Side-chain swaps in an antibody Fv against a Geodermatophilus acyl-CoA thioester hydrolase

The target was an acyl-CoA thioester hydrolase from Geodermatophilus: MLGLLEDARLAMAAPGAGIILARLEIDYLRQVHYRVSEHLTVSSTITRLGRSSIGMRQDLTQDGELALRADMVLVAFDYAADATSPLTEQQRAHWSQWLVG

The starting Fv, numbered sequentially along each chain, was: VH: QVQLQQSGPELEKPGASVKISCKASGYTSTRDDFNWVKQSHGKSLEWIGLIVLGSGETSYNQKFRGKATLTVDKSSSTAYMDLLSLTSEDSAVYFCARTNLLRMDDAYWGSGTPVTVSS VL: DIELTQSPAIMSASPGEKVTMTCSASSSVLLLHWYQQKSGTSPKRWIYDASMLVSGVPGRFSGSGSGNSYSLTISSVEAEDDATYYCQQYDPRLFTFGSGTKVEIK

The two are predicted to dock like this:
């Protein structure tokens, strides 16, 4: 299940500095049954954009019902500088398309 | 709006224990941390530890291991801190604070609980 | 364990002056926040993630920095800015407050 969430985040990724998962909190709301014929849906929303930080919620839905909710903090990171980096204008514009509230 | 109501002032003797509380009202999330912070008169803030409302998971500043014990009652959204084997060095105002990691612009603080240990 | 050292410990300023204070970390931090505490009250988060103002914080406040070096600037101090300012970091295992900078407005 966590791999599906990661795949969805990778599909949302913008070019630029790396992204570190700084915090992840998960609610298991329903038992998830893995079946070949069923479609699992991951919905991802951005709850906050900071200087280098991204607040994100990911919901996993099975059979139209919310099964898992993950709340997380991602941080833009420059591995060459070994430090957080500000979101670029391009990255900020990119992530803003999922910003709620 | 979240509000944190802390228990009232405590006056204790050396060697005693005290339990202080922090009740949250308004919107709450099981993901929120209850943080406890000590401030002695005229001194800086010291983080004691946190407890997660939903899971009861704790993390402690090593300085306070054996001194402080954090618990939570999920049904009443109330966090507790027990201070053990009190000394005059434990005299301080003790704050509880809630943060929401997703909304880093949100931090709510109680008004503090004064604890005085007199010999 | 990360130590946060703030400088100066105390400063005085007159209304209209620019004030800058620093927060130095013993190692690189991911998320650094600033708090304002007025005498006799609880602290309030003032700046988050180094440079983002909390809602309601006056625009004369700014924050900057990354890695292990951060600053808070008040472009033109006002009387209500008389307070102690703390930096704070999140380590996944530990939260740390800085030593504090007391700003006295004359």
């Amino acid at each position: 299940m966590l791999g599906l969430l990661e795949d969805a985040r990778l599909a949302m990724a913008a070019p630029g500095a790396g992204i570190i998962l700084a915090r992840l909190e998960i609610d298991y709301l329903r038992q998830v049954h893995y079946r070949v014929s069923e479609h699992l849906t991951v919905s991802s929303t951005i709850t906050r954009l900071g200087r280098s930080s991204i607040g994100m919620r990911q919901d996993l839905t099975q059979d139209g019902e919310l099964a898992l909710r993950a709340d997380m903090v991602l941080v833009a990171f420059d591995y060459a500088a070994d430090a957080t980096s500000p979101l670029t204008e391009q990255q900020r514009a990119h992530w803003s398309q999922w910003l709620v509230g | 709006q979240v509000q944190l109501q802390q228990s009232g002032p405590e006056l204790e003797k050396p060697g005693a224990s005290v339990k202080i509380s922090c009740k949250a009202s308004g919107y709450t999330s099981t993901r929120d941390d209850f943080n406890w912070v000590k401030q002695s008169h005229g001194k800086s803030l010291e983080w004691i530890g946190l407890i997660v409302l939903g899971s009861g998971e704790t993390s402690y500043n090593q300085k306070f291991r054996g001194k402080a014990t954090l618990t939570v009652d999920k049904s009443s959204s109330t966090a507790y801190m027990d201070l053990l084997s009190l000394t005059s060095e434990d005299s301080a105002v003790y704050f509880c604070a809630r943060t929401n990691l997703l909304r880093m612009d949100d931090a709510y603080w109680g008004s503090g609980t004064p604890v005085t240990v007199s010999s | 364990d990360i130590e946060l050292t703030q400088s100066p410990a105390i400063m005085s300023a007159s209304p209209g002056e620019k004030v800058t204070m620093t927060c130095s970390a013993s190692s690189s931090v991911l998320l650094l926040h600033w708090y304002q505490q007025k005498s006799g009250t609880s602290p309030k988060r003032w700046i988050y993630d180094a440079s983002m103002l909390v809602s309601g914080v006056p625009g004369r406040f700014s924050g900057s920095g990354s890695g292990n070096s951060y600053s808070l600037t008040i472009s033109s101090v006002e009387a209500e800015d008389d307070a102690t300012y703390y930096c704070q970091q999140y380590d996944p295992r530990l939260f740390t407050f800085g030593s504090g900078t007391k700003v006295e407005i004359k």

Every structure and binding effect described here was computed, not measured.

The first variant swapped heavy-chain methionine 104 and light-chain leucine 30 to glutamine. The methionine had rested against target Ser53, and the leucine against target Phe77 and Thr84. In simulations of the complex, this variant was predicted to bind far less favorably than its parent sequence, the starting design. It could not be placed reliably on the target, though a polar amide probably suited the Phe77 ring less well than leucine did.

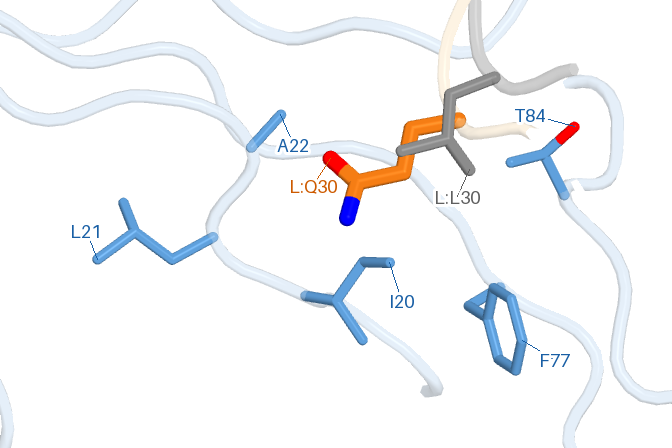
Light-chain leucine 30 (gray) to glutamine (orange), with target residues including Phe77 and Thr84 in blue. The close-ups each come from a single predicted structure, whose polar contacts are dashed; some don't hold up in repeat predictions, and the text doesn't count them.

Next came heavy-chain aspartate 33 to asparagine with light-chain aspartate 49 to serine. Asp33 had formed a salt bridge with target Arg23, while Asp49 had paired with target Arg51 and hydrogen-bonded to the backbone from Arg51 to Ser53. Against the parent sequence, the prediction was far worse. No dependable structure emerged, but removing negative charges opposite arginines was a plausible cause.

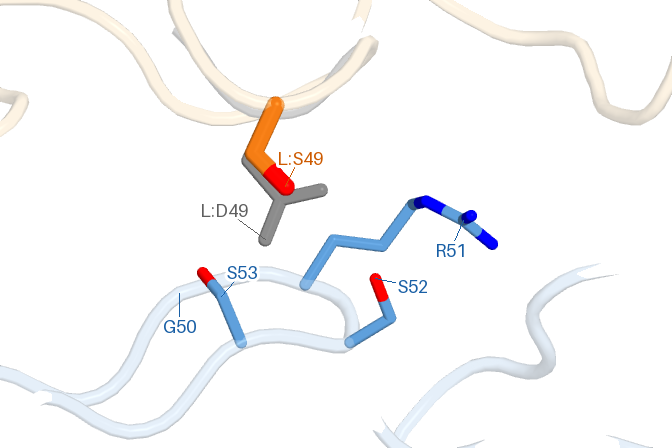
Light-chain aspartate 49 to serine, laid onto the parent's pose beside target Gly50 to Ser53.

Another variant combined heavy-chain leucine 102 to arginine with light-chain aspartate 49 to glutamine. Leu102 had touched target Asp71 and Met72, and Asp49 had held the target's Arg51 loop. With these swaps, recognition was expected to deteriorate sharply. The new contacts were uncertain; arginine may have crowded the leucine's site, and glutamine may have been too long for the loop.

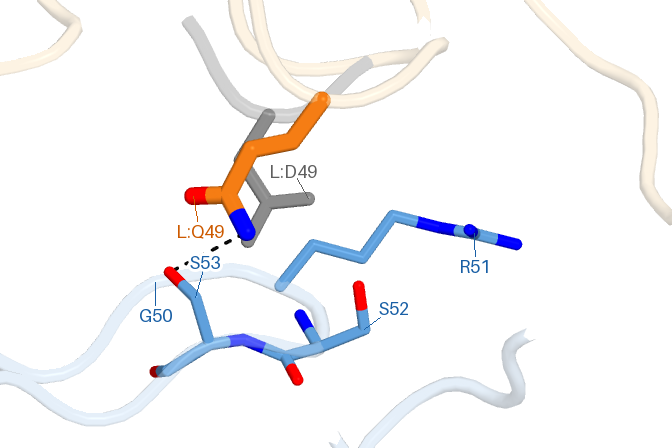
Light-chain aspartate 49 to glutamine, near target Arg51, Ser52 and Ser53.

Heavy-chain aspartate 105 to glutamate was paired with light-chain aspartate 91 to phenylalanine. Asp105 had made a salt bridge to target Arg48, whereas Asp91 had no lasting contact. The variant was predicted to bind more favorably and became the parent sequence. Neither new residue touched the target consistently, so their contacts did not explain the gain. Elsewhere, heavy-chain Asn100 gained a hydrogen bond to target Glu25, and heavy-chain Arg31 traded its salt bridge with target Asp71 for hydrogen bonds to Arg23 and Ile26.

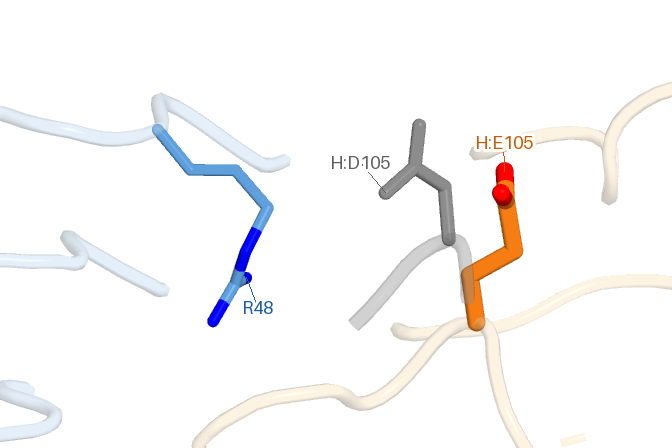
Heavy-chain aspartate 105 to glutamate, beside target Arg48.

On that background, light-chain serine 28 and aspartate 49 both went to arginine. Ser28 had only grazed target Asp82 and Ala83, while Asp49 had hydrogen-bonded to target Arg51, Ser52 and Ser53. The computed comparison with the parent sequence came out far worse. No clear binding geometry was found. Arginine at 49 presumably could not accept the loop's hydrogen bonds and faced a like charge in target Arg51.

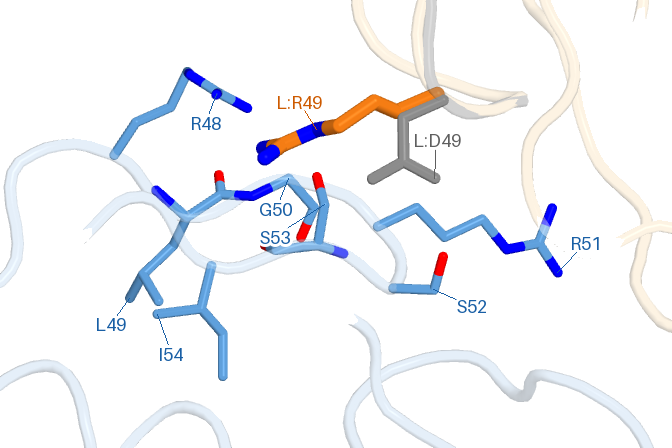
Light-chain aspartate 49 to arginine, overlaid on the parent's pose with target Arg48 to Ile54.

Light-chain tyrosine 48 to alanine was tried with light-chain aspartate 49 to tyrosine. Tyr48 had brushed target Arg48, next to the aspartate's hold on the loop. Making both swaps was predicted to weaken recognition greatly. The complex stayed unresolved, but a bulky ring seemed a poor substitute for a compact carboxylate.

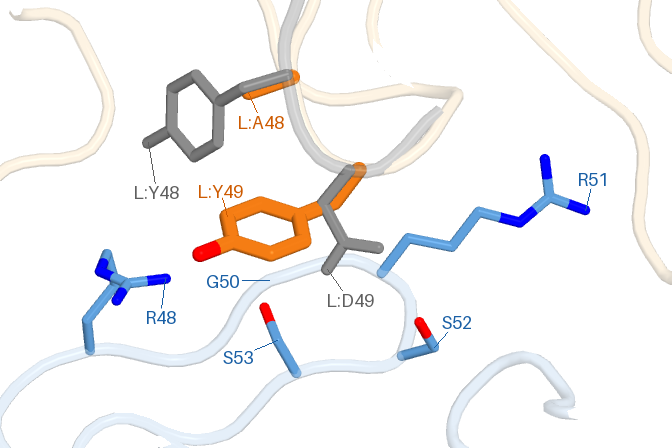
Light-chain aspartate 49 to tyrosine and tyrosine 48 to alanine, laid onto the parent's pose near target Arg48 and Arg51.

In the heavy chain, aspartate 33 went to tyrosine and methionine 104 to aspartate. Asp33 had paired with target Arg23, and Met104 had leaned on target Arg48. Computed binding was far less favorable than for the parent sequence, with no trustworthy placement. Losing the salt bridge or partly burying a new charge could each have been responsible.

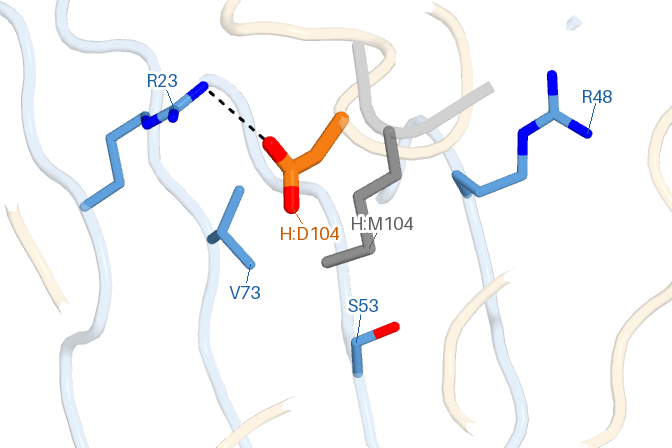
Heavy-chain methionine 104 to aspartate, among target Arg23, Arg48, Ser53 and Val73.

Heavy-chain leucine 101 to isoleucine came with light-chain serine 51 to phenylalanine. The leucine had sat against target Ala22, Arg23 and Val73, and the serine had just reached target Arg51. Relative to the parent sequence, the prediction was far worse. Without a reliable structure, isoleucine's branching near the backbone and phenylalanine's bulk both remained suspects.

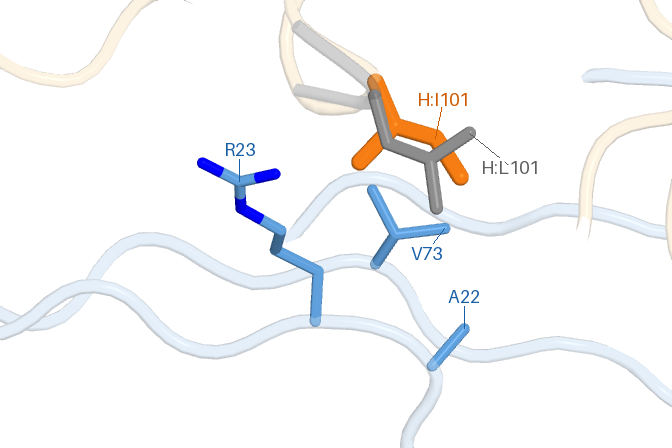
Heavy-chain leucine 101 to isoleucine, with target Ala22, Arg23 and Val73.

The next variant changed heavy-chain arginine 31 to tryptophan and leucine 102 to threonine. Arg31 had formed salt bridges with target Glu25 and Asp27, and Leu102 had covered target Arg23, Glu25 and Asp71 to Val73. With these swaps, recognition was expected to deteriorate. Trp31 lay against target Glu25 and Ile26 and hydrogen-bonded to Asp27, while Thr102 kept only the Asp71 to Val73 stretch. Lost charge pairing and reduced packing probably outweighed a new salt bridge from heavy-chain Glu105 to target Arg48.

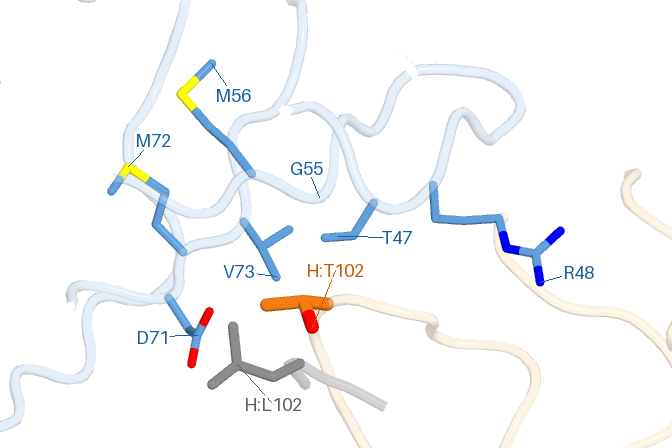
Heavy-chain leucine 102 to threonine, near target Asp71, Met72 and Val73.

Light-chain aspartate 49 to tyrosine returned alongside light-chain tyrosine 48 to arginine, replacing the residues that had bonded to the target's Arg51 loop and skimmed its Arg48. Simulations predicted far less favorable binding than for the parent sequence. The variant's position was uncertain, but it lacked the carboxylate and added positive charge near target arginines, which likely repelled it.

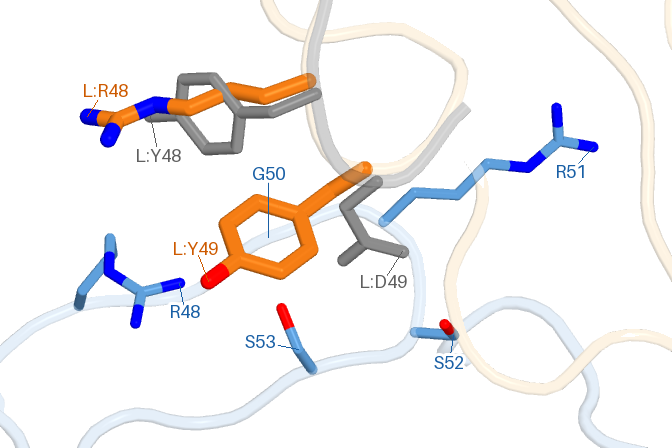
Light-chain aspartate 49 to tyrosine and tyrosine 48 to arginine, overlaid on the parent's pose near target Arg48 and Arg51.

Heavy-chain leucines 101 and 102 then both went to valine. Together they had spanned target Ala22, Arg23, Glu25 and Asp71 to Val73. The computed result against the parent sequence was worse. Val101 kept only target Arg23, and Val102 lost that residue while retaining its other contacts. The shorter side chains apparently covered too little of these strands.

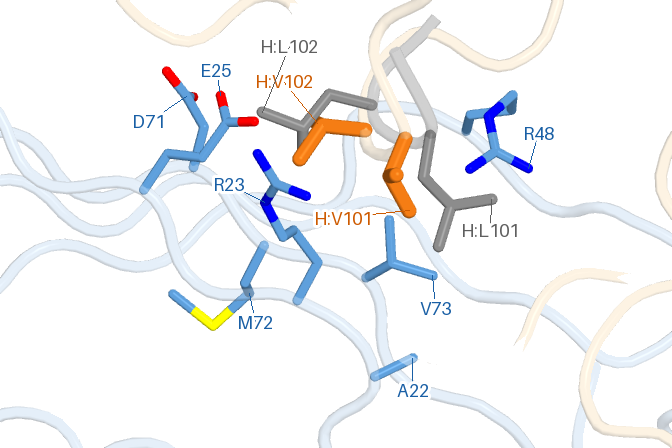
Heavy-chain leucines 101 and 102 to valine, facing target Ala22, Arg23 and Asp71 to Val73.

Heavy-chain asparagine 100 to glutamine was combined with light-chain leucine 31 to tyrosine. The asparagine had hydrogen-bonded to target Glu25, and the leucine had touched target Val75. Once both were swapped, predicted recognition fell steeply. No convincing complex formed, perhaps because one or both larger side chains lacked room.

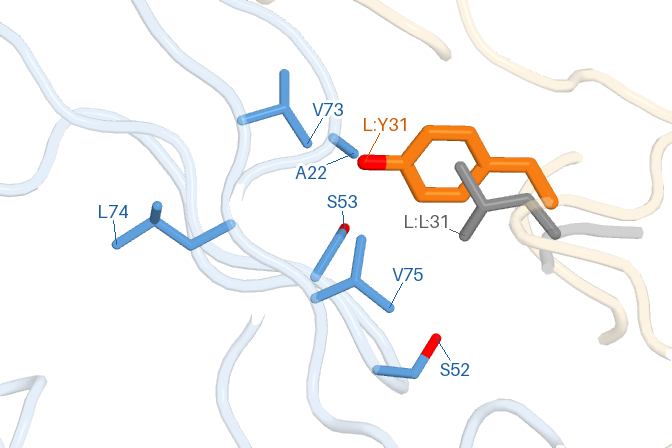
Light-chain leucine 31 to tyrosine, near target Ser53, Val73 and Val75.

Heavy-chain arginine 31 to glutamate followed, with light-chain tyrosine 48 to asparagine. Arg31 had paired with target Glu25 and Asp27, while Tyr48 had made glancing contact with target Arg48. Modelled binding was far less favorable than for the parent sequence. New contacts could not be assigned, but placing a carboxylate opposite acidic residues was the likeliest problem.

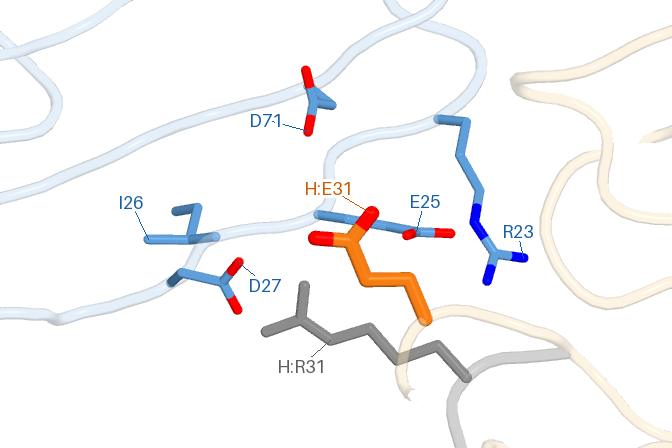
Heavy-chain arginine 31 to glutamate, opposite target Glu25, Asp27 and Asp71.

Heavy-chain leucine 101 to phenylalanine was tested alone, where leucine had contacted target Ala22, Arg23 and Val73. Compared with the parent sequence, the prediction was better, and the swap was kept. The ring gave up Ala22, retained Arg23 and Val73, and reached target Glu25, Asp71 and Met72, while heavy-chain Arg31 rearranged its hydrogen bonds. A broad, flat side chain probably covered the strands more fully, consistent with valine's poorer reach.

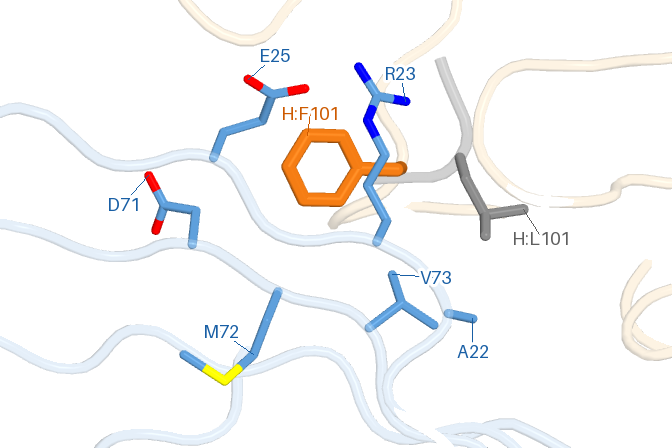
Heavy-chain leucine 101 to phenylalanine, with target Arg23, Glu25 and Asp71 to Val73.

Next were heavy-chain alanine 107 to aspartate and light-chain proline 92 to asparagine. Ala107 had no persistent contact, and Pro92 had rested on target Ala22. With both swaps, recognition was expected to improve, so this became the parent sequence. Asp107 made no stable contact either, but the Asn92 backbone hydrogen-bonded to the backbone of target Ala22. Replacing proline freed a backbone NH and may have allowed that bond, although neither swap was tested alone.

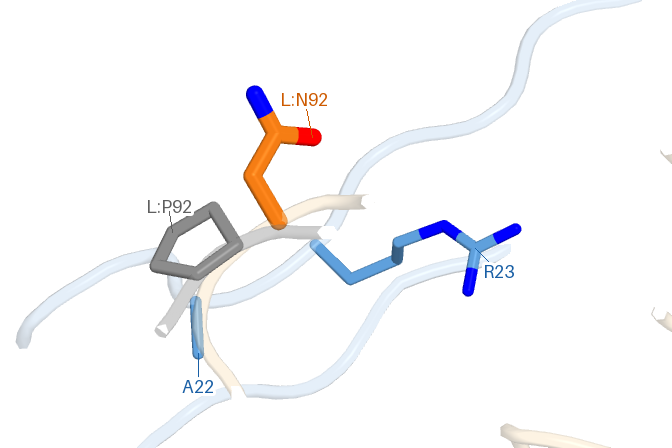
Light-chain proline 92 to asparagine, beside target Ala22 and Arg23.

Heavy-chain valine 52 to isoleucine was paired with light-chain asparagine 92 to phenylalanine. Val52 had scarcely reached target Arg23 and Glu25, and Asn92 had made the backbone bond to target Ala22. In simulations the variant was predicted to bind more favorably than the parent sequence, and both swaps were carried forward. Ile52 pressed against target Glu25, Phe92 covered target Ile20 and Ala22, and light-chain Tyr90 now bonded to the Ala22 backbone. Added nonpolar packing from either swap could have explained the gain.

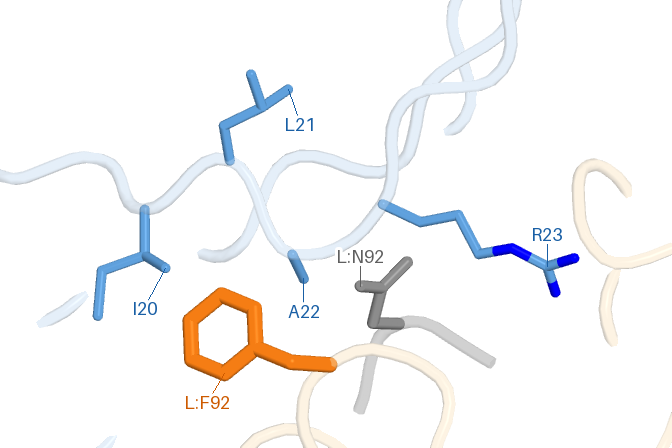
Light-chain asparagine 92 to phenylalanine, alongside target Ile20 to Arg23.

In the light chain, alanine 50 went to tyrosine and tyrosine 90 to glutamate. Ala50 had grazed target Arg51, while Tyr90 had engaged target Ala22 and Arg23. The computed result was about equal to the parent sequence, which was retained. Tyr50 lay against target Arg51 and Thr84, but Glu90 made no lasting contact, so gain and loss may have cancelled.

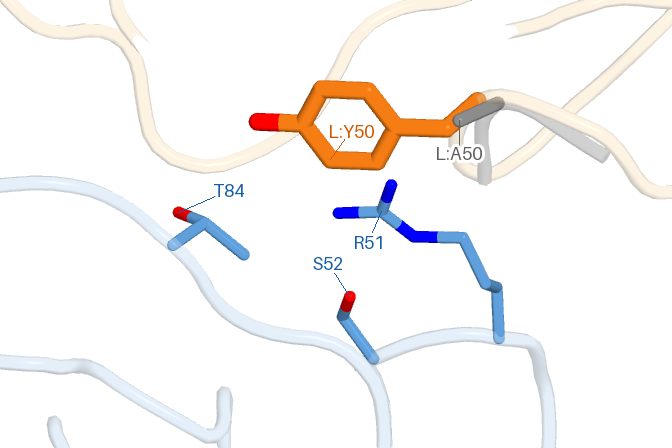
Light-chain alanine 50 to tyrosine, near target Arg51, Ser52 and Thr84.

Light-chain leucine 30 to tyrosine came with light-chain phenylalanine 92 back to asparagine. Both old residues had touched target Ile20 and Ala22. With these swaps, recognition was predicted to stay about the same, and the parent sequence stood. Tyr30 contacted target Ile20, Val75 and Phe77, and Asn92 recovered its backbone bond to target Ala22, possibly making up for the missing phenylalanine.

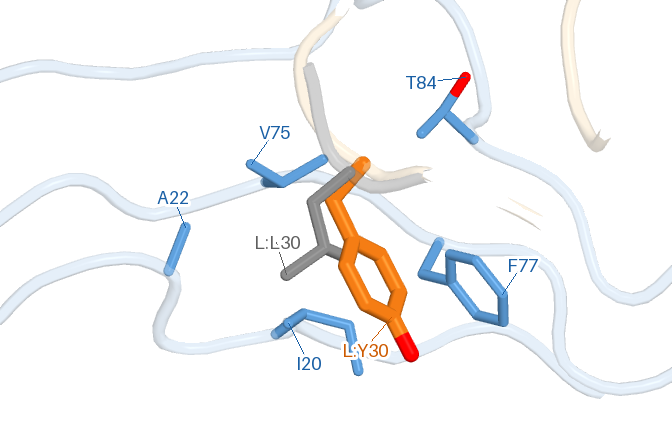
Light-chain leucine 30 to tyrosine, among target Ile20, Val75 and Phe77.

The best design carried heavy-chain Ile52, Phe101, Glu105 and Asp107 with light-chain Phe91 and Phe92. It was predicted to bind far better than the start, with moderate confidence in the modelled interface. Its sequence was: VH: QVQLQQSGPELEKPGASVKISCKASGYTSTRDDFNWVKQSHGKSLEWIGLIILGSGETSYNQKFRGKATLTVDKSSSTAYMDLLSLTSEDSAVYFCARTNFLRMEDDYWGSGTPVTVSS VL: DIELTQSPAIMSASPGEKVTMTCSASSSVLLLHWYQQKSGTSPKRWIYDASMLVSGVPGRFSGSGSGNSYSLTISSVEAEDDATYYCQQYFFRLFTFGSGTKVEIK

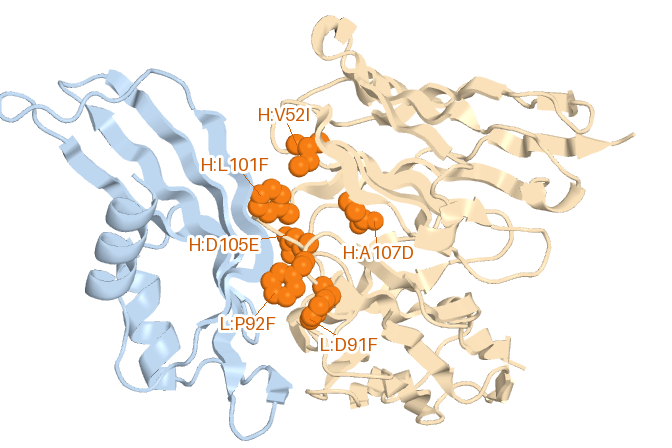
The final complex, with the target pale blue, the binder pale orange and side chains that differ from the start as orange spheres.

Overall, the predictions favored broad hydrophobic coverage of the target's strands. The clearest case was phenylalanine at heavy-chain 101, across target Arg23, Glu25 and Asp71 to Val73, with leucine beside it at 102. Light-chain Leu30, Tyr90 and Phe92 covered the target's Ile20 to Arg23 stretch, although each could be replaced in a paired swap with little predicted change.

Around that patch, the predictions favored matched polar partners: heavy-chain Arg31 for target Asp27 and Asp71, heavy-chain Asp33 for target Arg23, an acidic residue at heavy-chain 105 for target Arg48, and light-chain Asp49 for the backbone and serines of the Arg51 loop. They disfavored variants that replaced light-chain Asp49, removed the charge at heavy-chain 31 or 33, put beta-branched residues at heavy-chain 101 or 102, or made heavy-chain 104 polar. Those cautions all came from paired swaps, with the one about light-chain Asp49 recurring most often.